# Engineering a nanobody against a pentapeptide repeat protein

The target was a pentapeptide repeat protein from Oscillatoriales.

Target sequence: MKANGSKKSFFINLKGADLTNANLAGINLGKADLEHAIFEGANLQDADFSQVRNLRVSQIKQAVNWQSARYHQSLQQELGIANY

Starting nanobody, numbered sequentially along the chain: QVQLVESGGGSVQAGGSLRLSCAASGKTLNNKVVGWFRQAPGKEREGVAALLPALGNTYYADSVKGRFTVSLDNAKNTVYLQMNSLKPEDTALYYCAASRNYALITIDEDEYDYWGQGTQVTVSA

This is the structural model for those sequences.
């Protein structure tokens, strides 16, 4: 009997997640909701946050290597990252 | 590209333990969903466990919950499946697989991009 489709797939709930010191280098969280997630000390080197929701500048700047990650255009402007 | 090589299979009596390894070359498994699947003779392949190492999320099928544990050794870029209290019905060819889509933790094999060739586990009564 063959397992069908995505029936055993679960979206990862990251609202309020404690990602303190997490190694998130190169991660792509898709459209995950990051409201209130804690990024203090987290490594964001080359991470892709271009599609995530509810991520704020204050969360990003608590992380390390955050300048190298990808962000939605509106966040790029708030962060002051070159090449809008 | 990620290449996955399973090892650690073998024969064991019921109640015994085995640890399977899934060594990856190329890219890190830390930011991928890693799944363990198995196929018993005459049956369809089924997912048994999944792990997203970067975030620590795991999933276990009901048939193995409490007996199997999945983990990552980042330094060796290797995922382990610790199998305890083995039963004859655990006899199968075991595969590890990896997915680039880590918004989901899943045992849907269609979501997995990279597959190993499998390692045999045989549990005798």
């Amino acid at each position: 009997m063959k397992a069908n489709g995505s029936k055993k797939s679960f979206f990862i709930n990251l609202k309020g997640a404690d990602l303190t010191n997490a190694n998130l280098a190169g991660i792509n969280l898709g459209k995950a909701d990051l409201e209130h997630a804690i990024f203090e000390g987290a490594n964001l080197q080359d991470a892709d946050f271009s599609q995530v929701r509810n991520l704020r500048v204050s969360q990003i700047k608590q992380a390390v290597n955050w300048q190298s990650a990808r962000y939605h255009q509106s966040l790029q402007q708030e962060l002051g990252i070159a090449n809008y | 590209q990620v290449q996955l090589v399973e090892s650690g299979g073998g024969s064991v009596q019921a109640g015994g333990s085995l640890r399977l390894s899934c060594a990856a070359s190329g890219k890190t498994l830390n930011n991928k969903v890693v799944g363990w699947f198995r196929q018993a003779p005459g049956k369809e392949r089924e997912g048994v466990a999944a792990l997203l190492p970067a975030l620590g999320n795991t999933y276990y099928a009901d048939s193995v919950k409490g007996r199997f544990t999945v983990s990552l050794d980042n330094a060796k870029n290797t995922v382990y499946l610790q199998m305890n209290s083995l039963k004859p019905e655990d006899t199968a060819l075991y595969y590890c697989a990896a997915s680039r889509n880590y918004a989901l933790i899943t045992i849907d094999e269609d979501e997995y991009d990279y597959w190993g060739q499998g390692t045999q586990v045989t549990v005798s009564a």

Every structure and binding outcome described here was predicted by computation rather than measured.

## The three CDR loops

The first design carried N31S, which shortened a polar side chain in CDR1. The starting nanobody, the initial baseline, had no reliable placement on the target, so N31 had no assignable contacts. Predicted binding was essentially unchanged. The variant could not be placed either, and N31 was kept.

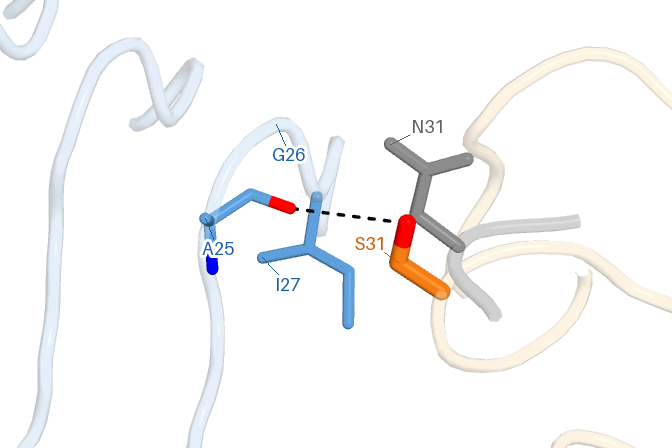
N31S is shown near target A25, G26 and I27, with the old side chain gray, the new one orange and target residues blue. Throughout, dashed lines are the polar contacts of just the one model drawn; a bond that most other predictions lack is treated as absent in the text.

L52K put a positive charge in CDR2, replacing a leucine whose partners were likewise undefined. The mutation was computed to be unfavorable and was dropped. With neither complex well defined, no contact could explain the result.

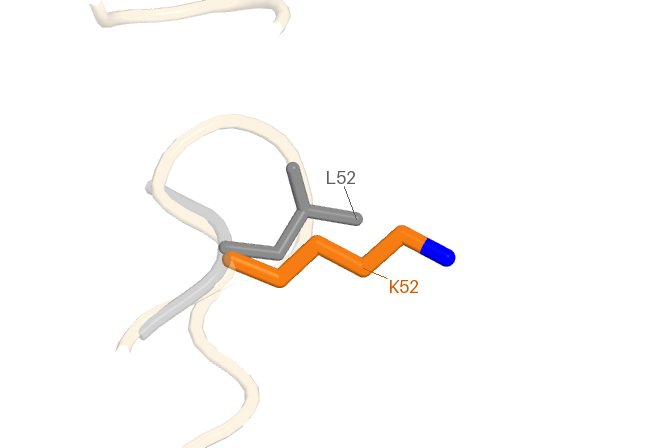
L52K is shown with the old binder laid onto the new pose and no target residue close enough to draw.

N101Q/I105M lengthened an amide and replaced a branched hydrophobic side chain with a flexible one, at CDR3 positions with no established contacts. Predicted binding improved, and this design became the baseline. The nanobody now had a defined position: M105 lay against target F10 and shared a backbone hydrogen bond with it, while Q101 grazed target N28. Pairing with the target strand may have anchored CDR3, although the two mutations' contributions could not be separated.

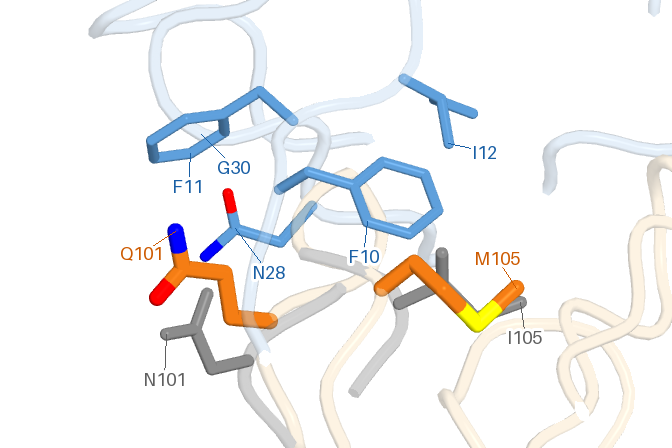
N101Q/I105M is shown with target F10, F11, I12, N28 and G30.

N31T/L52I/I107S altered all three loops. N31 had hydrogen-bonded to the backbone of target A25 and G26 and rested against G26 and I27. L52 had contacted target I12, and I107 had met target K8 through packing and a backbone hydrogen bond. Predicted binding was greatly reduced, and the mutations were discarded. The complex lost its defined arrangement, perhaps because several attachment points were disturbed at once.

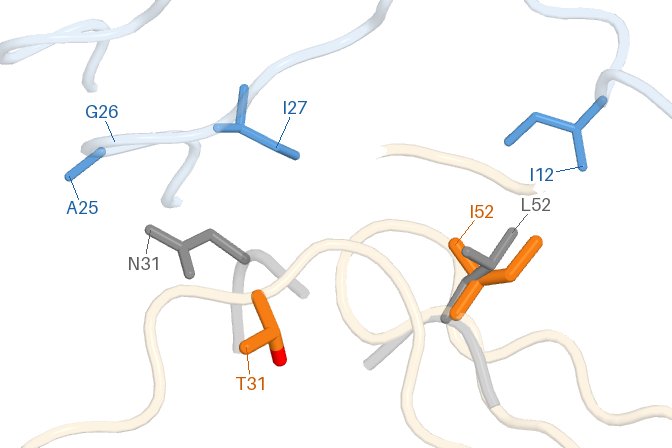
N31T and L52I are shown near target I12, A25, G26 and I27, with the variant laid onto the earlier pose.

## CDR2 and CDR3 along the target's strand and loops

L55F introduced an aromatic ring in CDR2, where leucine had touched target L14. It was computed to be strongly unfavorable, so the baseline stood. No dependable placement remained, suggesting that the larger side chain was poorly accommodated in this particular sequence background.

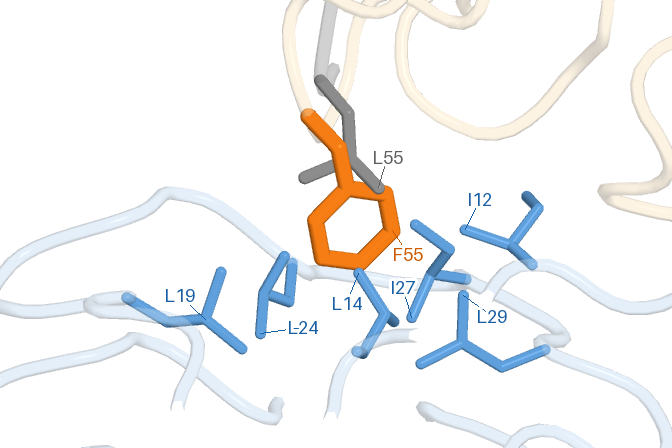
L55F is shown among target I12, L14, L19, L24, I27 and L29.

Y102T replaced a large CDR3 aromatic residue whose backbone had hydrogen-bonded to that of target N28. The change was computed to be favorable and joined the baseline. T102 only brushed target N28 and L29, so its contacts did not explain the gain. A smaller side chain may have let the loop settle more comfortably, and the earlier hydrogen bond appeared dispensable.

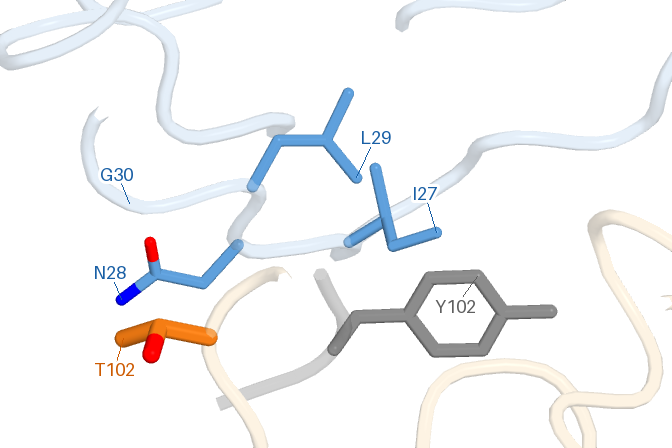
Y102T is shown beside target I27, N28, L29 and G30.

Y59F/M105T removed a hydroxyl in CDR2 and put a short polar residue in CDR3. Y59 had rested on target K8 and F10, while M105 had contacted target F10 and I12 and paired with the F10 backbone. Predicted binding was reduced, and neither mutation was kept. The nanobody's position became uncertain. Losing methionine's hydrophobic cover of F10 was a plausible cause, but Y59F could also have contributed.

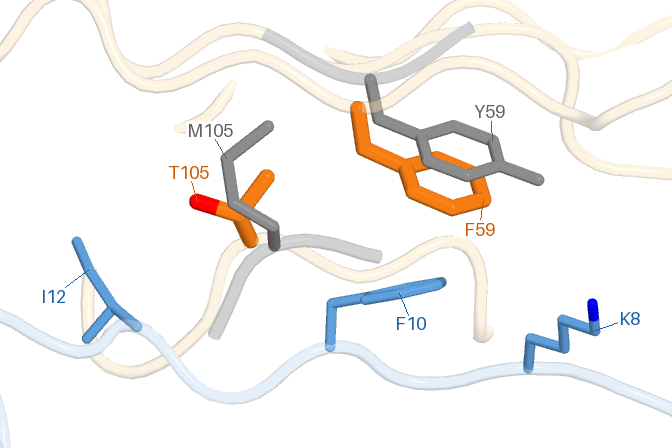
Y59F/M105T is shown with target K8, F10 and I12.

L55F was then made in the baseline containing T102, where L55 reached target I12, L14 and I27. The mutation was computed to be unfavorable and was set aside. Again no reliable complex emerged, so adding hydrophobic area at this position was apparently insufficient by itself.

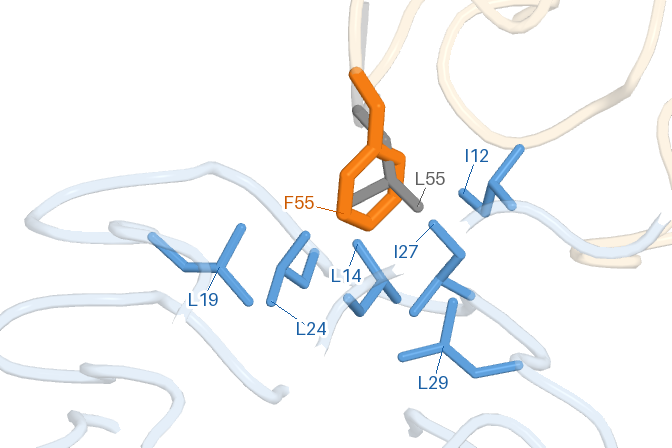
L55F is shown with target I12, L14, L19, L24, I27 and L29.

## CDR1 and the CDR3 backbone

N30T changed a CDR1 asparagine that had hydrogen-bonded to the backbone of target N23. This reduced predicted binding, and the baseline retained N30. T30 made no persistent contact with the target. Threonine holds its polar group closer to the main chain, and it probably fell short of its partner in this arrangement of the loop.

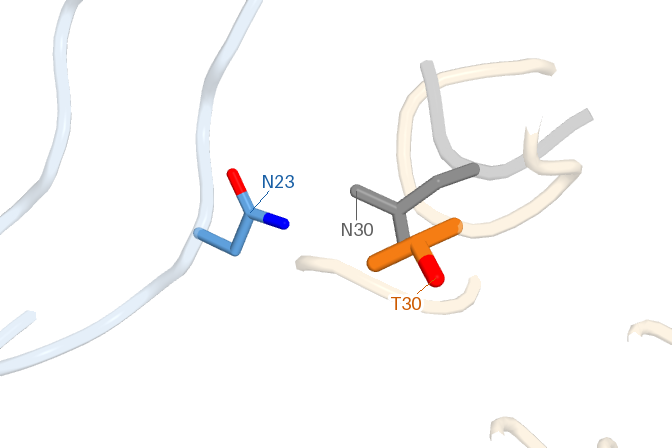
N30T is shown next to target N23.

K32Y exchanged a lysine with no lasting target contact for an aromatic residue. The design was computed to be unfavorable and was not pursued. Y32 also found no steady partner, while N31 lost its hydrogen bond to target A25 and L55 lost contact with target I27. Position 32 thus seemed to act indirectly, possibly through the shape of CDR1.

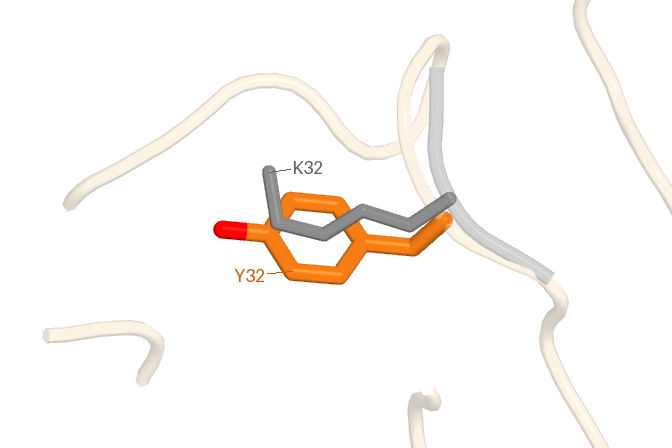
K32Y is shown with no target residue close enough to draw.

Y59K/A103V/D108K added two lysines and enlarged a small CDR3 residue. Y59 had lain against target K8 and F10, A103 had paired with the backbone of target I12 and touched L29, and D108 had formed a salt bridge with target K7. Predicted binding was sharply reduced, and all three were rejected. The variant had no trustworthy placement. Repulsion from the target's lysines, loss of aromatic packing and crowding at the paired backbones were all possible causes.

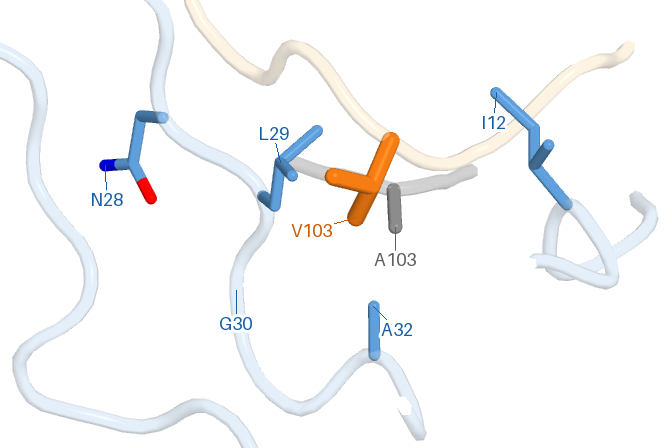
A103V is shown near target I12, N28, L29, G30 and A32, with the variant laid onto the earlier pose.

N31I/A103P replaced two hydrogen-bonding residues: N31 had engaged the backbone of target A25 and G26, and A103 that of target I12. The pair was computed to be highly unfavorable and was abandoned. No well-defined complex remained. Isoleucine lacks a polar side chain, and proline lacks the backbone NH used in strand pairing, so either could have broken an attachment.

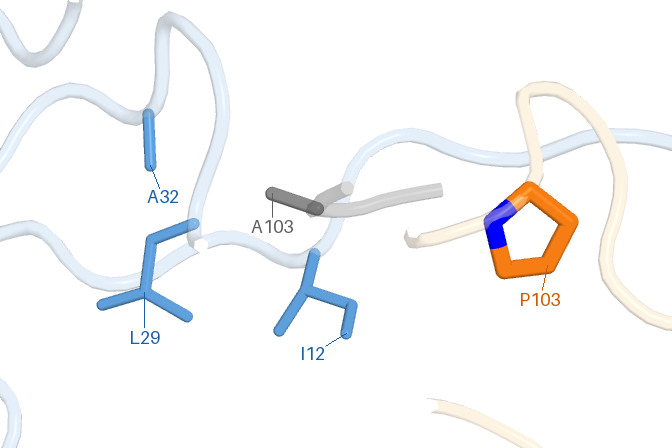
A103P is shown near target I12, L29 and A32, with the variant laid onto the earlier pose.

V33R placed a long, charged side chain in CDR1, where valine had made no consistent target contact. Predicted binding was improved, and R33 entered the baseline. The arginine had no regular target partner either. Elsewhere, A103 lost contact with target L29, and T106 lost a hydrogen bond to the backbone of target K8. These changes did not account for the gain, which may have arisen within the nanobody.

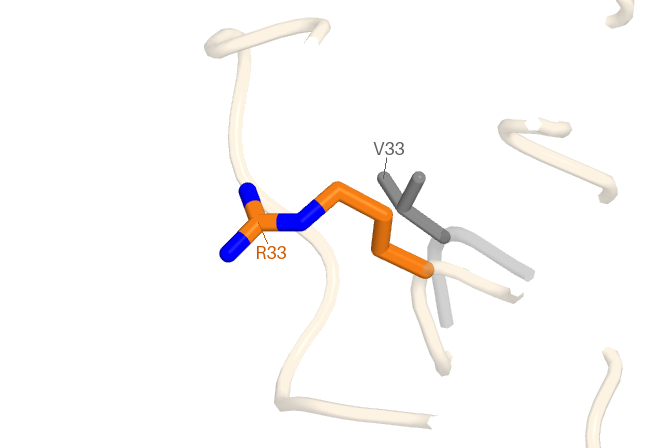
V33R is shown with no target residue near enough to draw.

## Around the target's hydrophobic residues and N-terminal segment

N57I made a CDR2 residue that touched target I12 more hydrophobic. It left predicted binding about the same and was not adopted. I57 still contacted target I12, but L55 lost contact with target L14. Any benefit from a nonpolar side chain may have been offset by that shift.

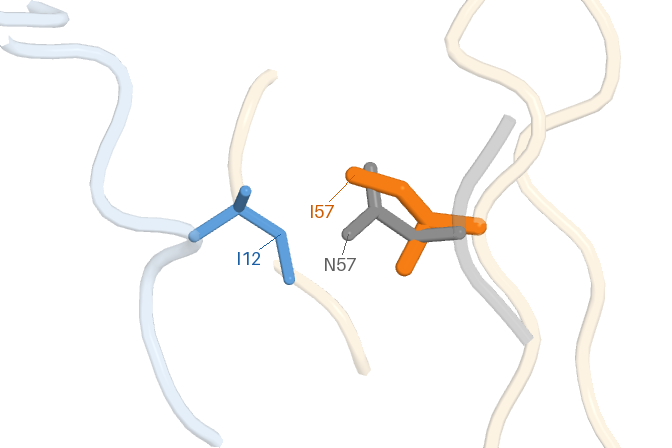
N57I is shown beside target I12.

D108L removed a negative charge from CDR3. In the current baseline, D108 only skimmed target K8 and S9 and no longer showed its salt bridge. The mutation was computed to be roughly neutral, so D108 stayed. L108 packed against target K8 and S9, and T106 regained its bond to the K8 backbone. Y59 traded contact with target K8 for packing and a hydrogen bond at K7, while N31 lost its hold on target G26. Gains in one region apparently balanced losses in another.

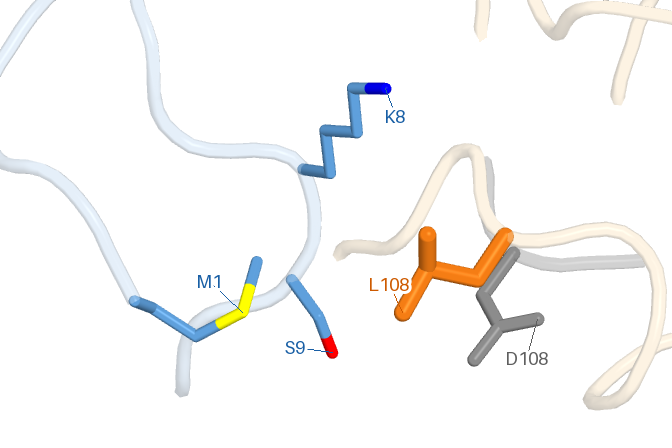
D108L is shown with target M1, K8 and S9.

L55Y introduced a hydroxyl-bearing ring where leucine now contacted target L14, I27 and L29. Predicted binding was greatly reduced, and tyrosine was rejected. Y55 kept those partners and added target I12 and L19, and T106 recovered its bond to target K8. However, N30 lost its hydrogen bond to target N23, and N31 lost its bonding and packing at target G26. The ring may have displaced CDR1 or buried its hydroxyl among nonpolar residues, at a cost that outweighed the wider contact.

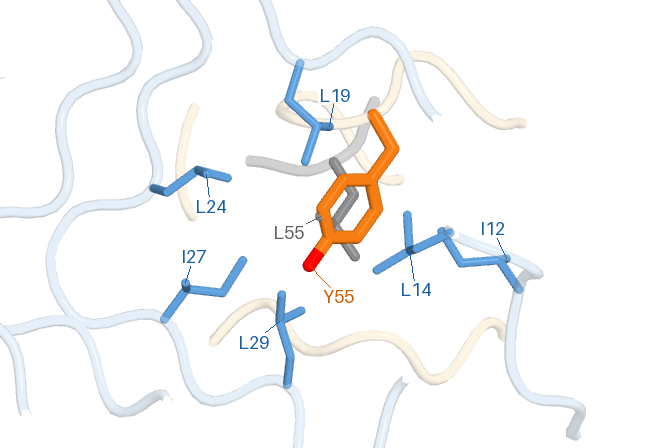
L55Y is shown among target I12, L14, L19, L24, I27 and L29.

M105T was made alone, at a residue that lay against target F10 and paired with its backbone. It was computed to be strongly unfavorable, and methionine was retained. The nanobody could no longer be placed reliably. Threonine can form the same backbone bonds, so the side chain was implicated. Both it and the original isoleucine branch close to the main chain, suggesting that methionine's flexible reach better suited F10.

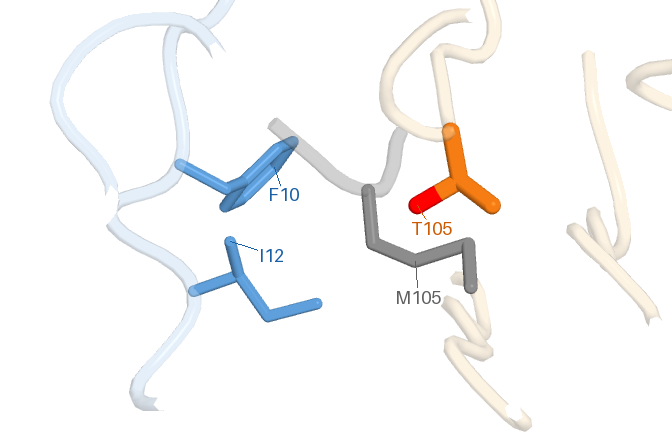
M105T is shown beside target F10 and I12.

N31I/L104W removed the CDR1 amide that bonded to and rested on target G26, and enlarged a CDR3 leucine lying along target S9, F10 and F11. A large reduction in predicted binding followed, and the baseline stood. The variant had no settled position. Tryptophan may have crowded the strand, but the lost hydrogen bond at position 31 was also a possible cause.

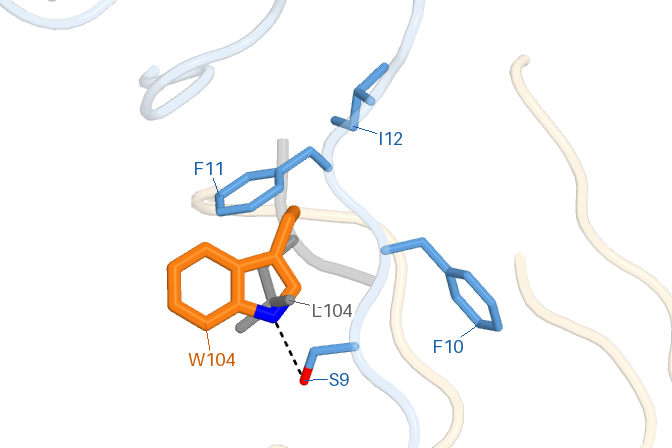
L104W is shown with target S9, F10, F11 and I12.

N30T/L55F/N57S combined one CDR1 mutation with two in CDR2. N30 had bonded to the backbone of target N23, L55 had contacted target L14, I27 and L29, and N57 had rested on target I12. The combination was computed to be favorable and became the baseline. F55 spread across target I12, L14, L19, L24, I27 and L29, while S57 only grazed I12. T30 hydrogen-bonded to target N23, and N31 exchanged its contacts with target G26 for packing against N23.

N30T and L55F had each reduced predicted binding when made alone in earlier baselines. The smaller S57 may have made room for the ring, or R33 may have altered how the loops sat, but no design isolated either effect.

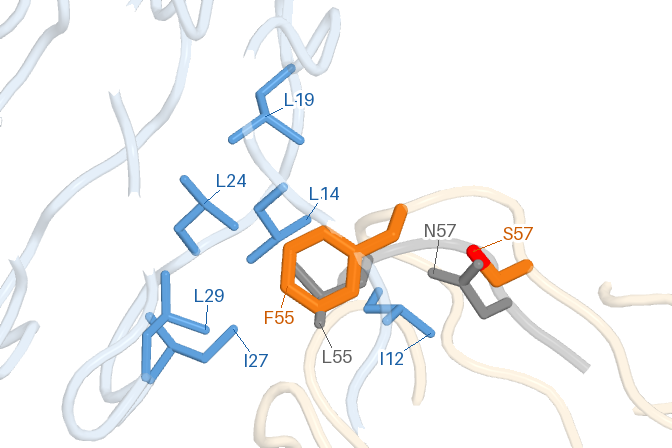
L55F and N57S are shown among target I12, L14, L19, L24, I27 and L29.

## The whole interface

The best design carried N30T/V33R/L55F/N57S/N101Q/Y102T/I105M. Its predicted binding was greatly improved over the start, although its interface was modelled with only moderate confidence.

Final sequence: QVQLVESGGGSVQAGGSLRLSCAASGKTLTNKRVGWFRQAPGKEREGVAALLPAFGSTYYADSVKGRFTVSLDNAKNTVYLQMNSLKPEDTALYYCAASRQTALMTIDEDEYDYWGQGTQVTVSA

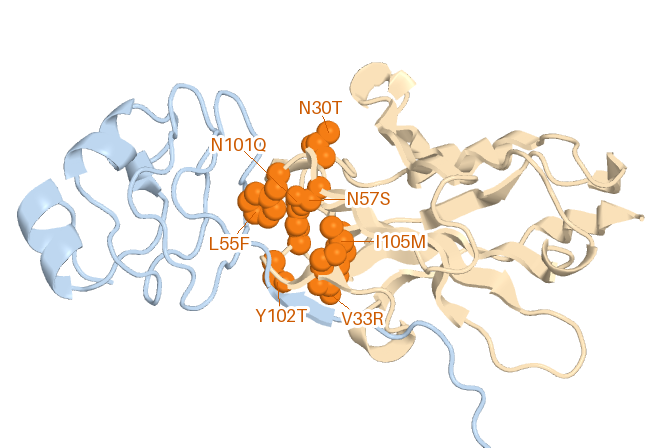
The final complex is shown with the target pale blue, the binder pale orange and side chains that differ from the start as orange spheres.

The predictions favored a binder whose CDR3 ran alongside the target's strand, with the backbones of A103, M105 and I107 bonded to target I12, F10 and K8, respectively. Within this stretch, the clearest side-chain preference was for flexible, hydrophobic methionine over threonine at 105. L104 covered target S9 to F11, and polar T106 bonded to target S9. Keeping position 103 small, 104 aliphatic and 107 hydrophobic appeared prudent, although their replacements were tested only in combinations.

In CDR2, the models favored nonpolar packing: L52 on target I12, aromatic Y59 on target K8 and F10, and residue 55 on the hydrophobic patch around target L14 and I27. Phenylalanine served at 55 only in the design that also held T30, R33 and S57, and leucine was preferred otherwise. In CDR1, small polar residues at 30 and 31 supplied hydrogen bonds to target N23 and A25. R33 and T102 were also favored despite little or no direct contact.

The predictions argued against lysine at binder position 52, tyrosine at 32 or 55, and threonine at 105. More tentatively, they discouraged proline in the paired stretch of CDR3, loss of the hydrogen bonding at 31, and added positive charge near target K7 and K8.